Client: The target is a DUF3717 domain-containing protein from Pseudomonas: MTATVTVSIISRADLQDALVRCCDQHPASGNGHCLHPDAALMADLFGLMLHFRKDSTATADINPAIIAAFERWNKAE

The starting antibody Fv, numbered sequentially along each chain, is: VH: QVQLVQSGAEVKKPGASVKVSCKASGYTFADYFIHWVRQAPGQGLEWMGYIFPKFGTTKYNEKFRGKATMTSDTSASTAYMELSSLRSDDTAVYYCARESFDDSGMDYWGQGTTVTVSS VL: DIVMTQSPSTLSASVGDRVTITCKASQDIDDYLAWYQQKPGKAPKLLISDASTLQSGVPSRFSGSGSGTEFTLTISSLQPDDFATYFCQQNYELPLTFGQGTKLEIK

Co-folded model of the target and the binder:
């Protein structure tokens, strides 16, 4: 078991990169609406950040499942 | 020359469904949020929700959760909104609108689709 | 939900008048406010974003101001083409909400 890495801030750019990595390995199906579970979690946050023009967000108020998905893909593989 | 062209007017009976289309041109469809806004006869504007076509991500006004289903087809540059279990108070004009990239606001709107629900 | 309240509901004015429409938010929304113009039978048209940013192609007689909870749309010299209903809309949090509208009638 690897040590848990807890990020305090997620940048939109890093989130986008993680989302792209996940989608590259696990391409969406069903007309692009059946994302890998991790991609779906990250895409939900990414959409909100993009809509509200947030360059970054603090992790304190974010669903832990989204943070965990981000951490799985933020470091590649 | 950004343009959003919506499907034509619909007349439906209570209990039926309707699917409104919104075909986009003049920009990269996948990169912009599409909002749906309704306007009942003689009334103001009411936000129904949005879709981000690149990932199919949606957010709904809770008032319309279960009533409206928003989808898109990126290969056709088209957004869709389906209304289910229609009632007479669903009679309205329904607009699709593109979110501005740089500013807050919906910068281009479709012409509107009138949905009339009557016996 | 953030309630947006416009005043007045209806405004009658003459060509050349200075017109001001007010929009009040039920909570602080910073400057995340847009103004739209809607003519009968037409879709809304974005005039102003972020409380004060004039959209391309919108005449310079239109201006917006305010932040926090109180915002104004001003038309410095009313023209016949300005007959319409005006809506404010907050983009601070979901659900996005519109004001009830202000109908501007030209005498």
């Amino acid at each position: 078991m690897t040590a848990t890495v807890t990020v305090s801030i997620i940048s939109r750019a890093d989130l986008q990169d993680a989302l792209v990595r996940c989608c590259d390995q696990h391409p969406a199906s069903g007309n692009g609406h059946c994302l890998h579970p991790d991609a779906a979690l990250m895409a939900d946050l990414f959409g909100l950040m993009l809509h509200f023009r947030k360059d970054s967000t603090a992790t304190a108020d974010i669903n832990p499942a989204i943070i965990a998905a981000f951490e799985r893909w933020n470091k590649a593989e | 020359q950004v343009q959003l062209v919506q499907s034509g007017a619909e007349v439906k009976k209570p209990g039926a469904s309707v699917k409104v289309s919104c075909k986009a041109s003049g920009y990269t469809f996948a990169d912009y949020f599409i909002h749906w806004v309704r306007q009942a006869p003689g009334q103001g504007l009411e936000w129904m929700g949005y879709i981000f076509p690149k990932f199919g991500t949606t957010k709904y006004n809770e008032k319309f959760r279960g009533k409206a289903t928003m989808t898109s087809d990126t290969s056709a540059s088209t957004a869709y909104m389906e209304l289910s279990s229609l009632r007479s108070d669903d009679t309205a004009v329904y607009y699709c609108a593109r979110e501005s990239f740089d500013d807050s606001g919906m910068d281009y709107w479709g012409q509107g689709t009138t949905v009339t629900v009557s016996s | 939900d953030i309630v947006m309240t416009q005043s007045p509901s209806t405004l009658s004015a003459s060509v050349g008048d200075r017109v001001t429409i007010t929009c009040k938010a039920s909570q602080d929304i910073d400057d995340y406010l847009a103004w739209y113009q809607q003519k009968p039978g037409k879709a809304p048209k974005l005039l102003i974003s972020d409380a004060s940013t004039l959209q391309s192609g919108v005449p310079s007689r239109f201006s917006g101001s305010g932040s926090g909870t109180e915002f104004t749309l001003t038309i410095s010299s009313l023209q016949p083409d300005d007959f319409a209903t005006y809506f404010c809309q907050q983009n601070y949090e979901l659900p996005l909400t519109f004001g009830q509208g202000t109908k501007l009638e030209i005498k």

Consultant: All structures and binding effects here are computed estimates that only experiments could confirm.

Client: Heavy D102 grazes target R53. Does D to W at position 102 tend to improve or spoil binding?

Consultant: It tends to spoil predicted binding. The mutant has no reliable pose, so the cause is uncertain; added bulk or lost negative charge near the arginine may matter.

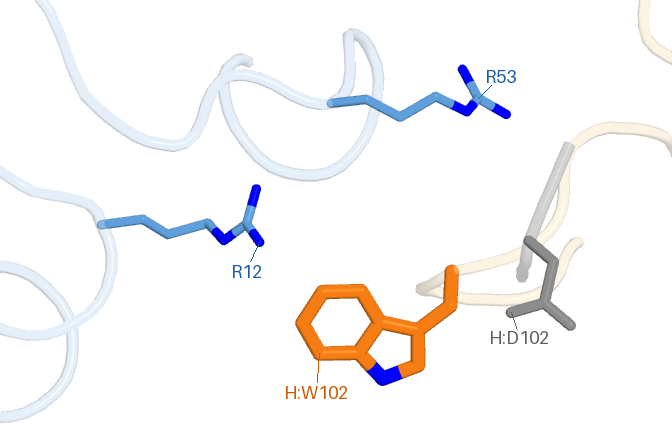
Heavy D to W at position 102 near target R12 and R53, with the old side chain gray, the new orange and target residues blue. In every panel, a dashed line is a polar contact in that particular model; the text goes by what most predictions agree on, which may be fewer bonds.

Client: Heavy F52 rests against target F46 and L50. Assess whether F to M at position 52 damages binding.

Consultant: It does; predicted binding suffers. The model cannot place this mutant confidently. Perhaps flexible methionine covers that hydrophobic patch less well than a flat ring.

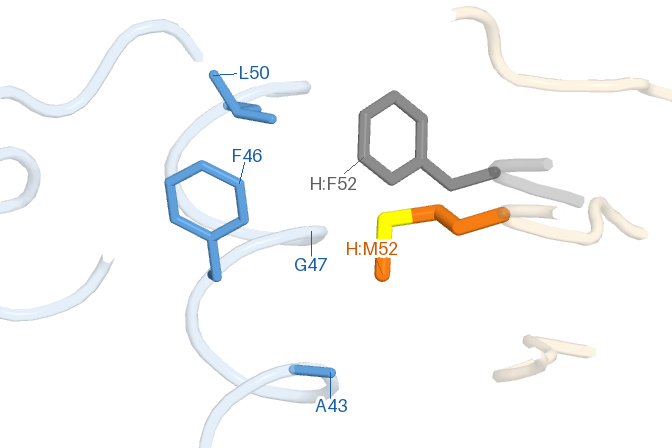
Heavy F to M at position 52, with target A43, F46, G47 and L50.

Client: Heavy F55 lies against target L19 and F46, while heavy T57 brushes target A43 and D44. Do F to L at position 55 and T to P at position 57 make a better binder?

Consultant: No, a worse one is predicted, with no dependable pose. Losing the ring or constraining CDR-H2 with proline could each be responsible.

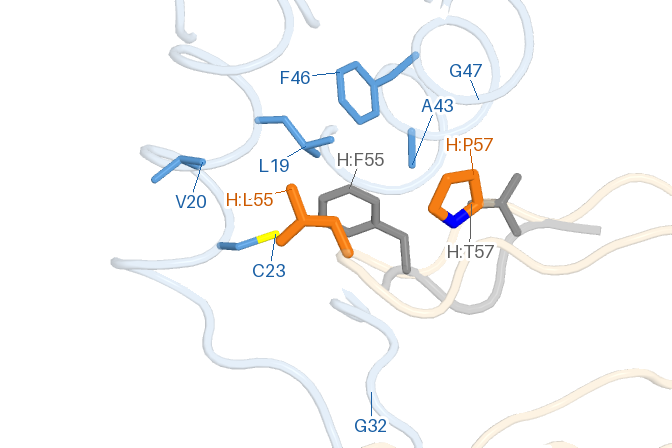
Heavy F to L at position 55 and T to P at position 57, near target L19, A43 and F46.

Client: Light L94 sits against target L48 and F52. Could L to W at position 94 boost binding?

Consultant: No, predicted binding stays about level, so leucine remains. Tryptophan meets target H51 instead, and light N91 gains packing there. However, heavy Y50 loses its packing on target H51, heavy K59 leaves target L48, and heavy S72 loses its backbone hydrogen bond to target H33. Gains and losses seem to cancel.

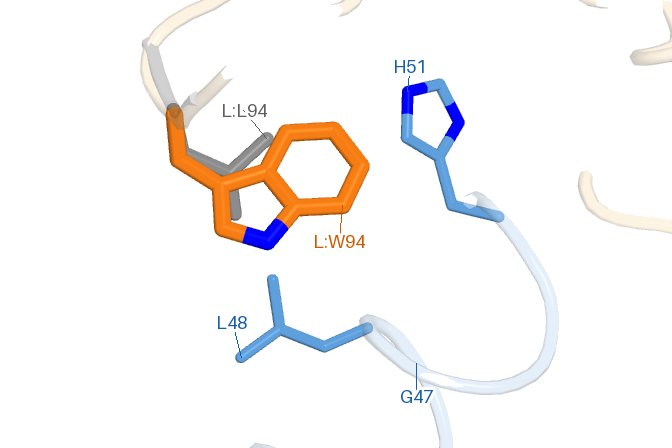
Light L to W at position 94, with the old binder overlaid on the new pose beside target G47, L48 and H51.

Client: Heavy Y50 leans on target H51. Does Y to Q at position 50 tend to improve or spoil binding?

Consultant: It tends to spoil modelled binding, and the pose becomes uncertain. Glutamine may be a poor replacement for an aromatic face beside histidine.

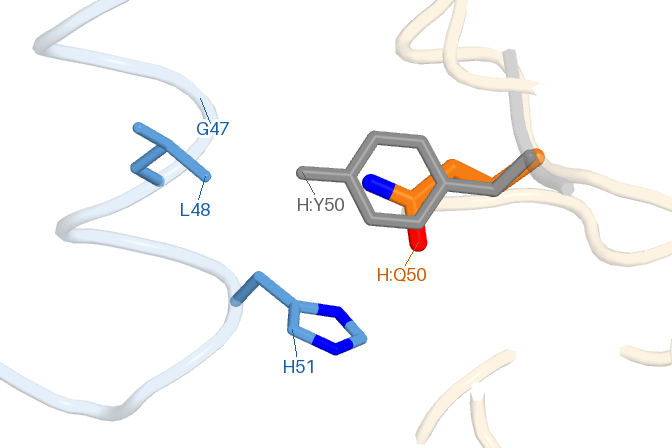
Heavy Y to Q at position 50, with target G47, L48 and H51.

Client: Heavy F52 contacts target F46 and L50, and heavy D102 skims target R53. Assess whether F to P at position 52 with D to E at position 102 damages binding.

Consultant: It does; computed binding suffers, and no trustworthy pose emerges. Replacing the ring with proline looks more disruptive than lengthening the acid, but neither substitution is isolated.

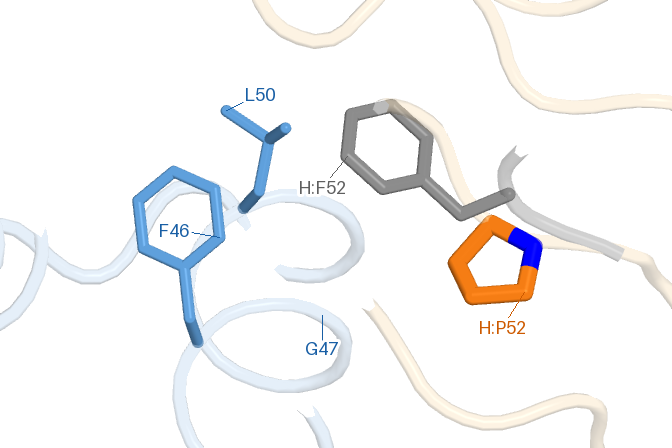
Heavy F to P at position 52, overlaid on the earlier pose beside target F46, G47 and L50.

Client: Light Y32 has no consistent target contact. Does Y to D at position 32 make a better binder?

Consultant: Yes, it is predicted to, and this mutant becomes the baseline. The CDR-L1 aspartate just reaches target R53, while heavy D103 loses its backbone hydrogen bond to that arginine. Charge attraction plausibly explains the gain.

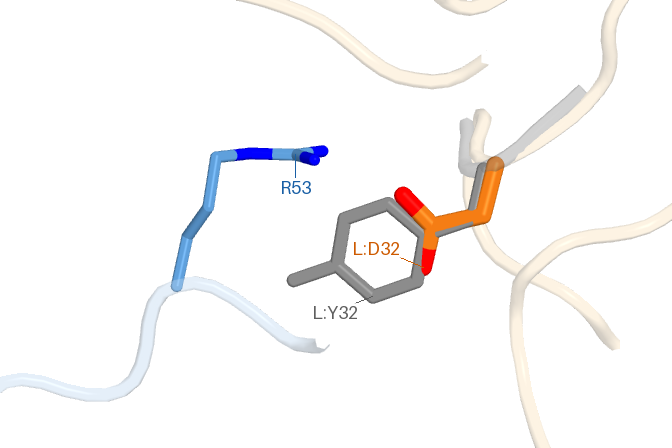
Light Y to D at position 32, with target R53.

Client: Heavy D103 now only grazes target R53. Could D to N at position 103 boost binding?

Consultant: No, binding is expected to stay level, and the baseline stands. Residue 103 regains the backbone hydrogen bond to target R53, but losing a negative charge may offset that.

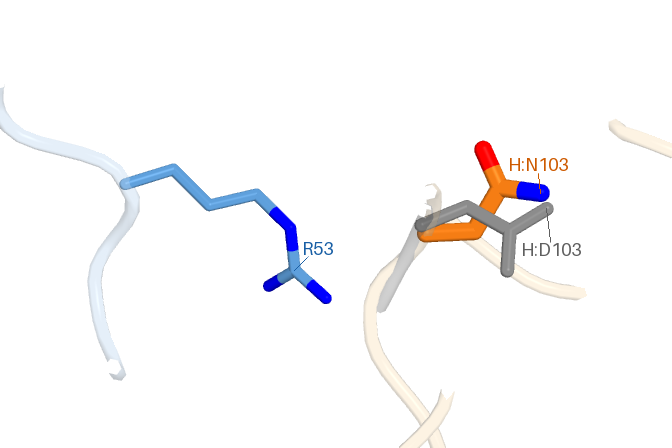
Heavy D to N at position 103, with target R53.

Client: Heavy F101 lacks a lasting contact, and light Y92 brushes target F52. Do heavy F to V at position 101 and light Y to N at position 92 tend to improve or spoil binding?

Consultant: Together they tend to spoil predicted binding. Valine meets target L50, asparagine still brushes target F52, and light L94 gains packing against target L48, while heavy E99 loses packing against target H51. These contacts don't settle which substitution hurts.

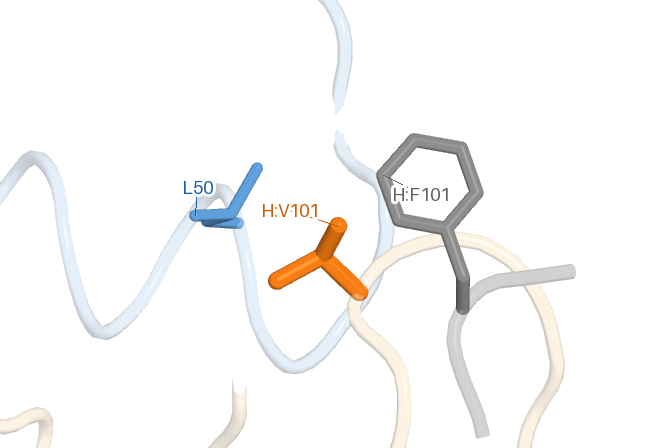
Heavy F to V at position 101, with target L50.

Client: Heavy F55 covers target L19, A43 and F46. Assess whether F to V at position 55 damages binding.

Consultant: It does; predicted binding suffers badly, leaving no reliable pose. Valine is probably too short to span this helical patch, consistent with the poorer result of the mutant carrying leucine here.

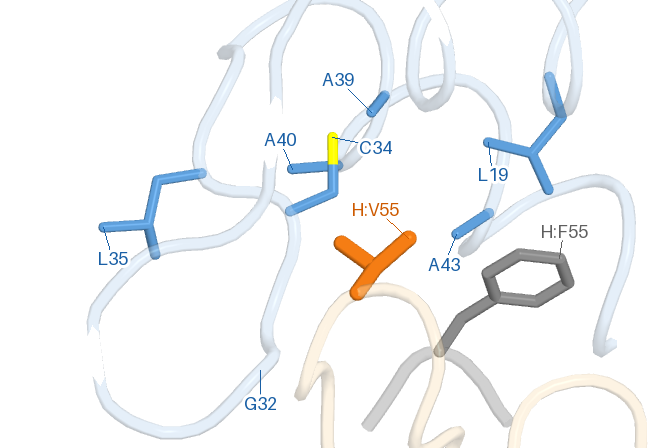
Heavy F to V at position 55, near target L19, L35 and A43.

Client: Heavy E99 rests against target H51 and hydrogen-bonds to it. Does E to F at position 99 make a better binder?

Consultant: Yes, a far better one by prediction, and it becomes the baseline, retaining light D32. The CDR-H3 phenylalanine lies against target H51. That histidine loses its hydrogen bond with light N91 but gains one, plus packing, with heavy H35. Heavy F101 also settles against target L50. The ring probably encloses the histidine better while a neighbour supplies the polar partner.

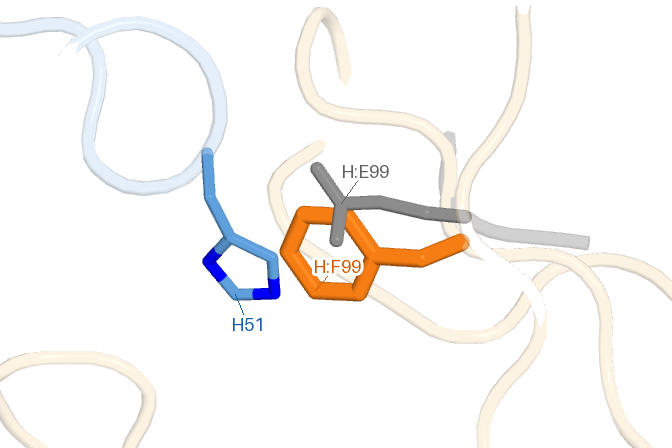
Heavy E to F at position 99, with target H51.

Client: Heavy F33 contacts target G47, L50 and H51, and heavy F101 contacts target L50. Could F to Y at both positions 33 and 101 boost binding?

Consultant: No, the pair likely reduces it, according to the predictions. Both rings keep their contacts, and heavy Y33 adds hydrogen bonds to the backbone of target G47 and H51. The contacts don't explain the loss, though stripping water from hydroxyls can cost more than new bonds repay.

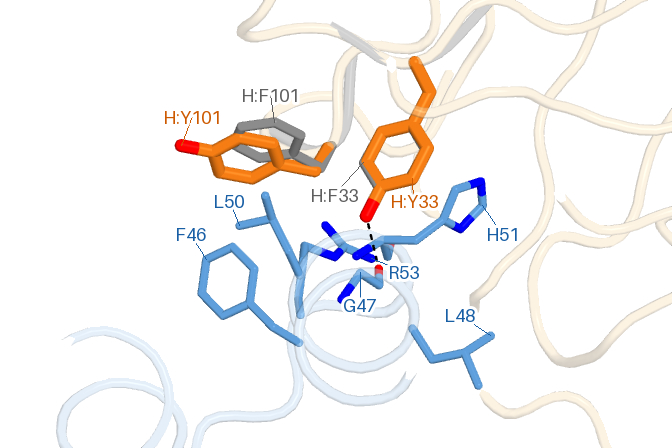
Heavy F to Y at positions 33 and 101, near target G47, L50 and H51.

Client: Light N91 now just skims target F52. Does N to L at position 91 tend to improve or spoil binding?

Consultant: It seems to do neither in the model, so asparagine stays. Leucine makes the same faint contact, suggesting this position contributes little in the current baseline.

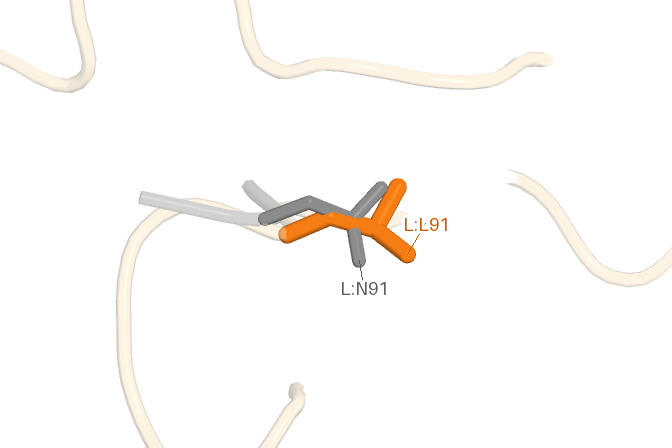
Light N to L at position 91, with no target residue near enough to draw.

Client: Heavy F99 lies against target H51. Assess whether F to L at position 99 damages binding.

Consultant: It does; predicted binding suffers greatly. Leucine still contacts target H51, so contact alone doesn't explain it. With both glutamate and leucine far behind phenylalanine, aromatic shape seems to matter beyond simple hydrophobicity.

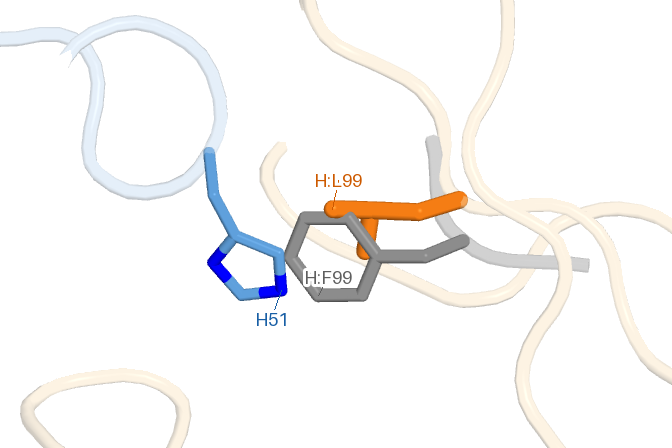
Heavy F to L at position 99, with target H51.

Client: Heavy K59 forms a salt bridge with target D44 and lies along target L48. Does K to I at position 59 make a better binder?

Consultant: No, a worse one is predicted. Isoleucine loses the salt bridge and scarcely reaches target L48. Lysine probably suits this spot by offering both a positive tip and a long hydrocarbon stem.

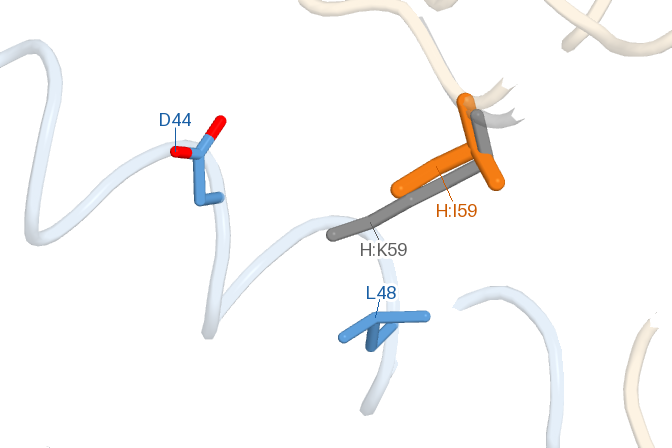
Heavy K to I at position 59, with target D44 and L48.

Client: Heavy T57 rests on target A43, and heavy F101 on target L50. Could T to N at position 57 with F to V at position 101 boost binding?

Consultant: Yes, the pair boosts predicted binding, and both enter the baseline. Asparagine keeps the contact with target A43 and hydrogen-bonds to its backbone, while valine touches target L50 and R53. Either could help. Heavy V101 also appears in an earlier, poorer mutant, and neither substitution is assessed alone.

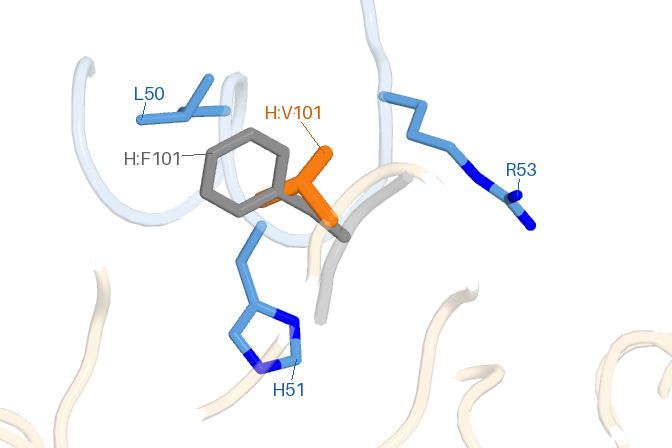
Heavy F to V at position 101, with target L50, H51 and R53.

Client: Which design ranks best overall?

Consultant: The one combining light D32 with heavy N57, F99 and V101. It is predicted to bind far better than the start, with a confidently modelled interface. Its sequence is: VH: QVQLVQSGAEVKKPGASVKVSCKASGYTFADYFIHWVRQAPGQGLEWMGYIFPKFGNTKYNEKFRGKATMTSDTSASTAYMELSSLRSDDTAVYYCARFSVDDSGMDYWGQGTTVTVSS VL: DIVMTQSPSTLSASVGDRVTITCKASQDIDDDLAWYQQKPGKAPKLLISDASTLQSGVPSRFSGSGSGTEFTLTISSLQPDDFATYFCQQNYELPLTFGQGTKLEIK

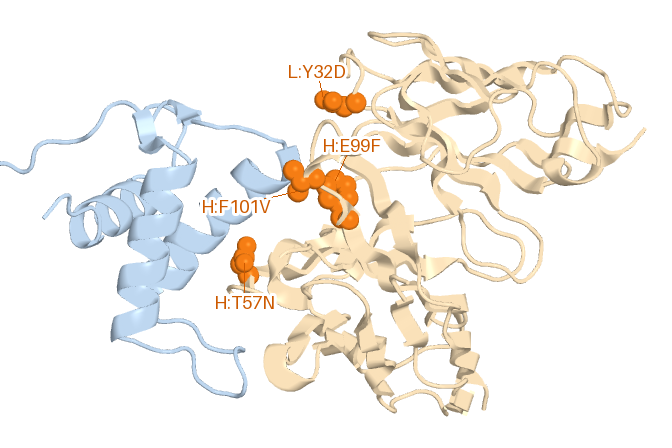
The whole final complex, with the target pale blue, the binder pale orange and side chains that differ from the start as orange spheres.

Client: What does this target want from a binder?

Consultant: The predictions favor aromatic side chains against its helices: heavy F33, F52 and F55 across the patch containing target L19, F46, G47 and L50, and heavy Y50 and F99 around target H51, with heavy H35 supplying a hydrogen bond. Light L94 and L96 add hydrophobic contact around target F52.

Around that core they favor complementary charges: heavy K59 for target D44, and light D32 and D50, which both form salt bridges with target R53 in the final model. Heavy N57 and V101 are favored as a pair.

They argue against replacing the core rings with nonaromatic side chains, especially at heavy 55 and 99, removing the lysine at heavy 59, putting tryptophan at heavy 102, or adding hydroxyls at heavy 33 and 101 together.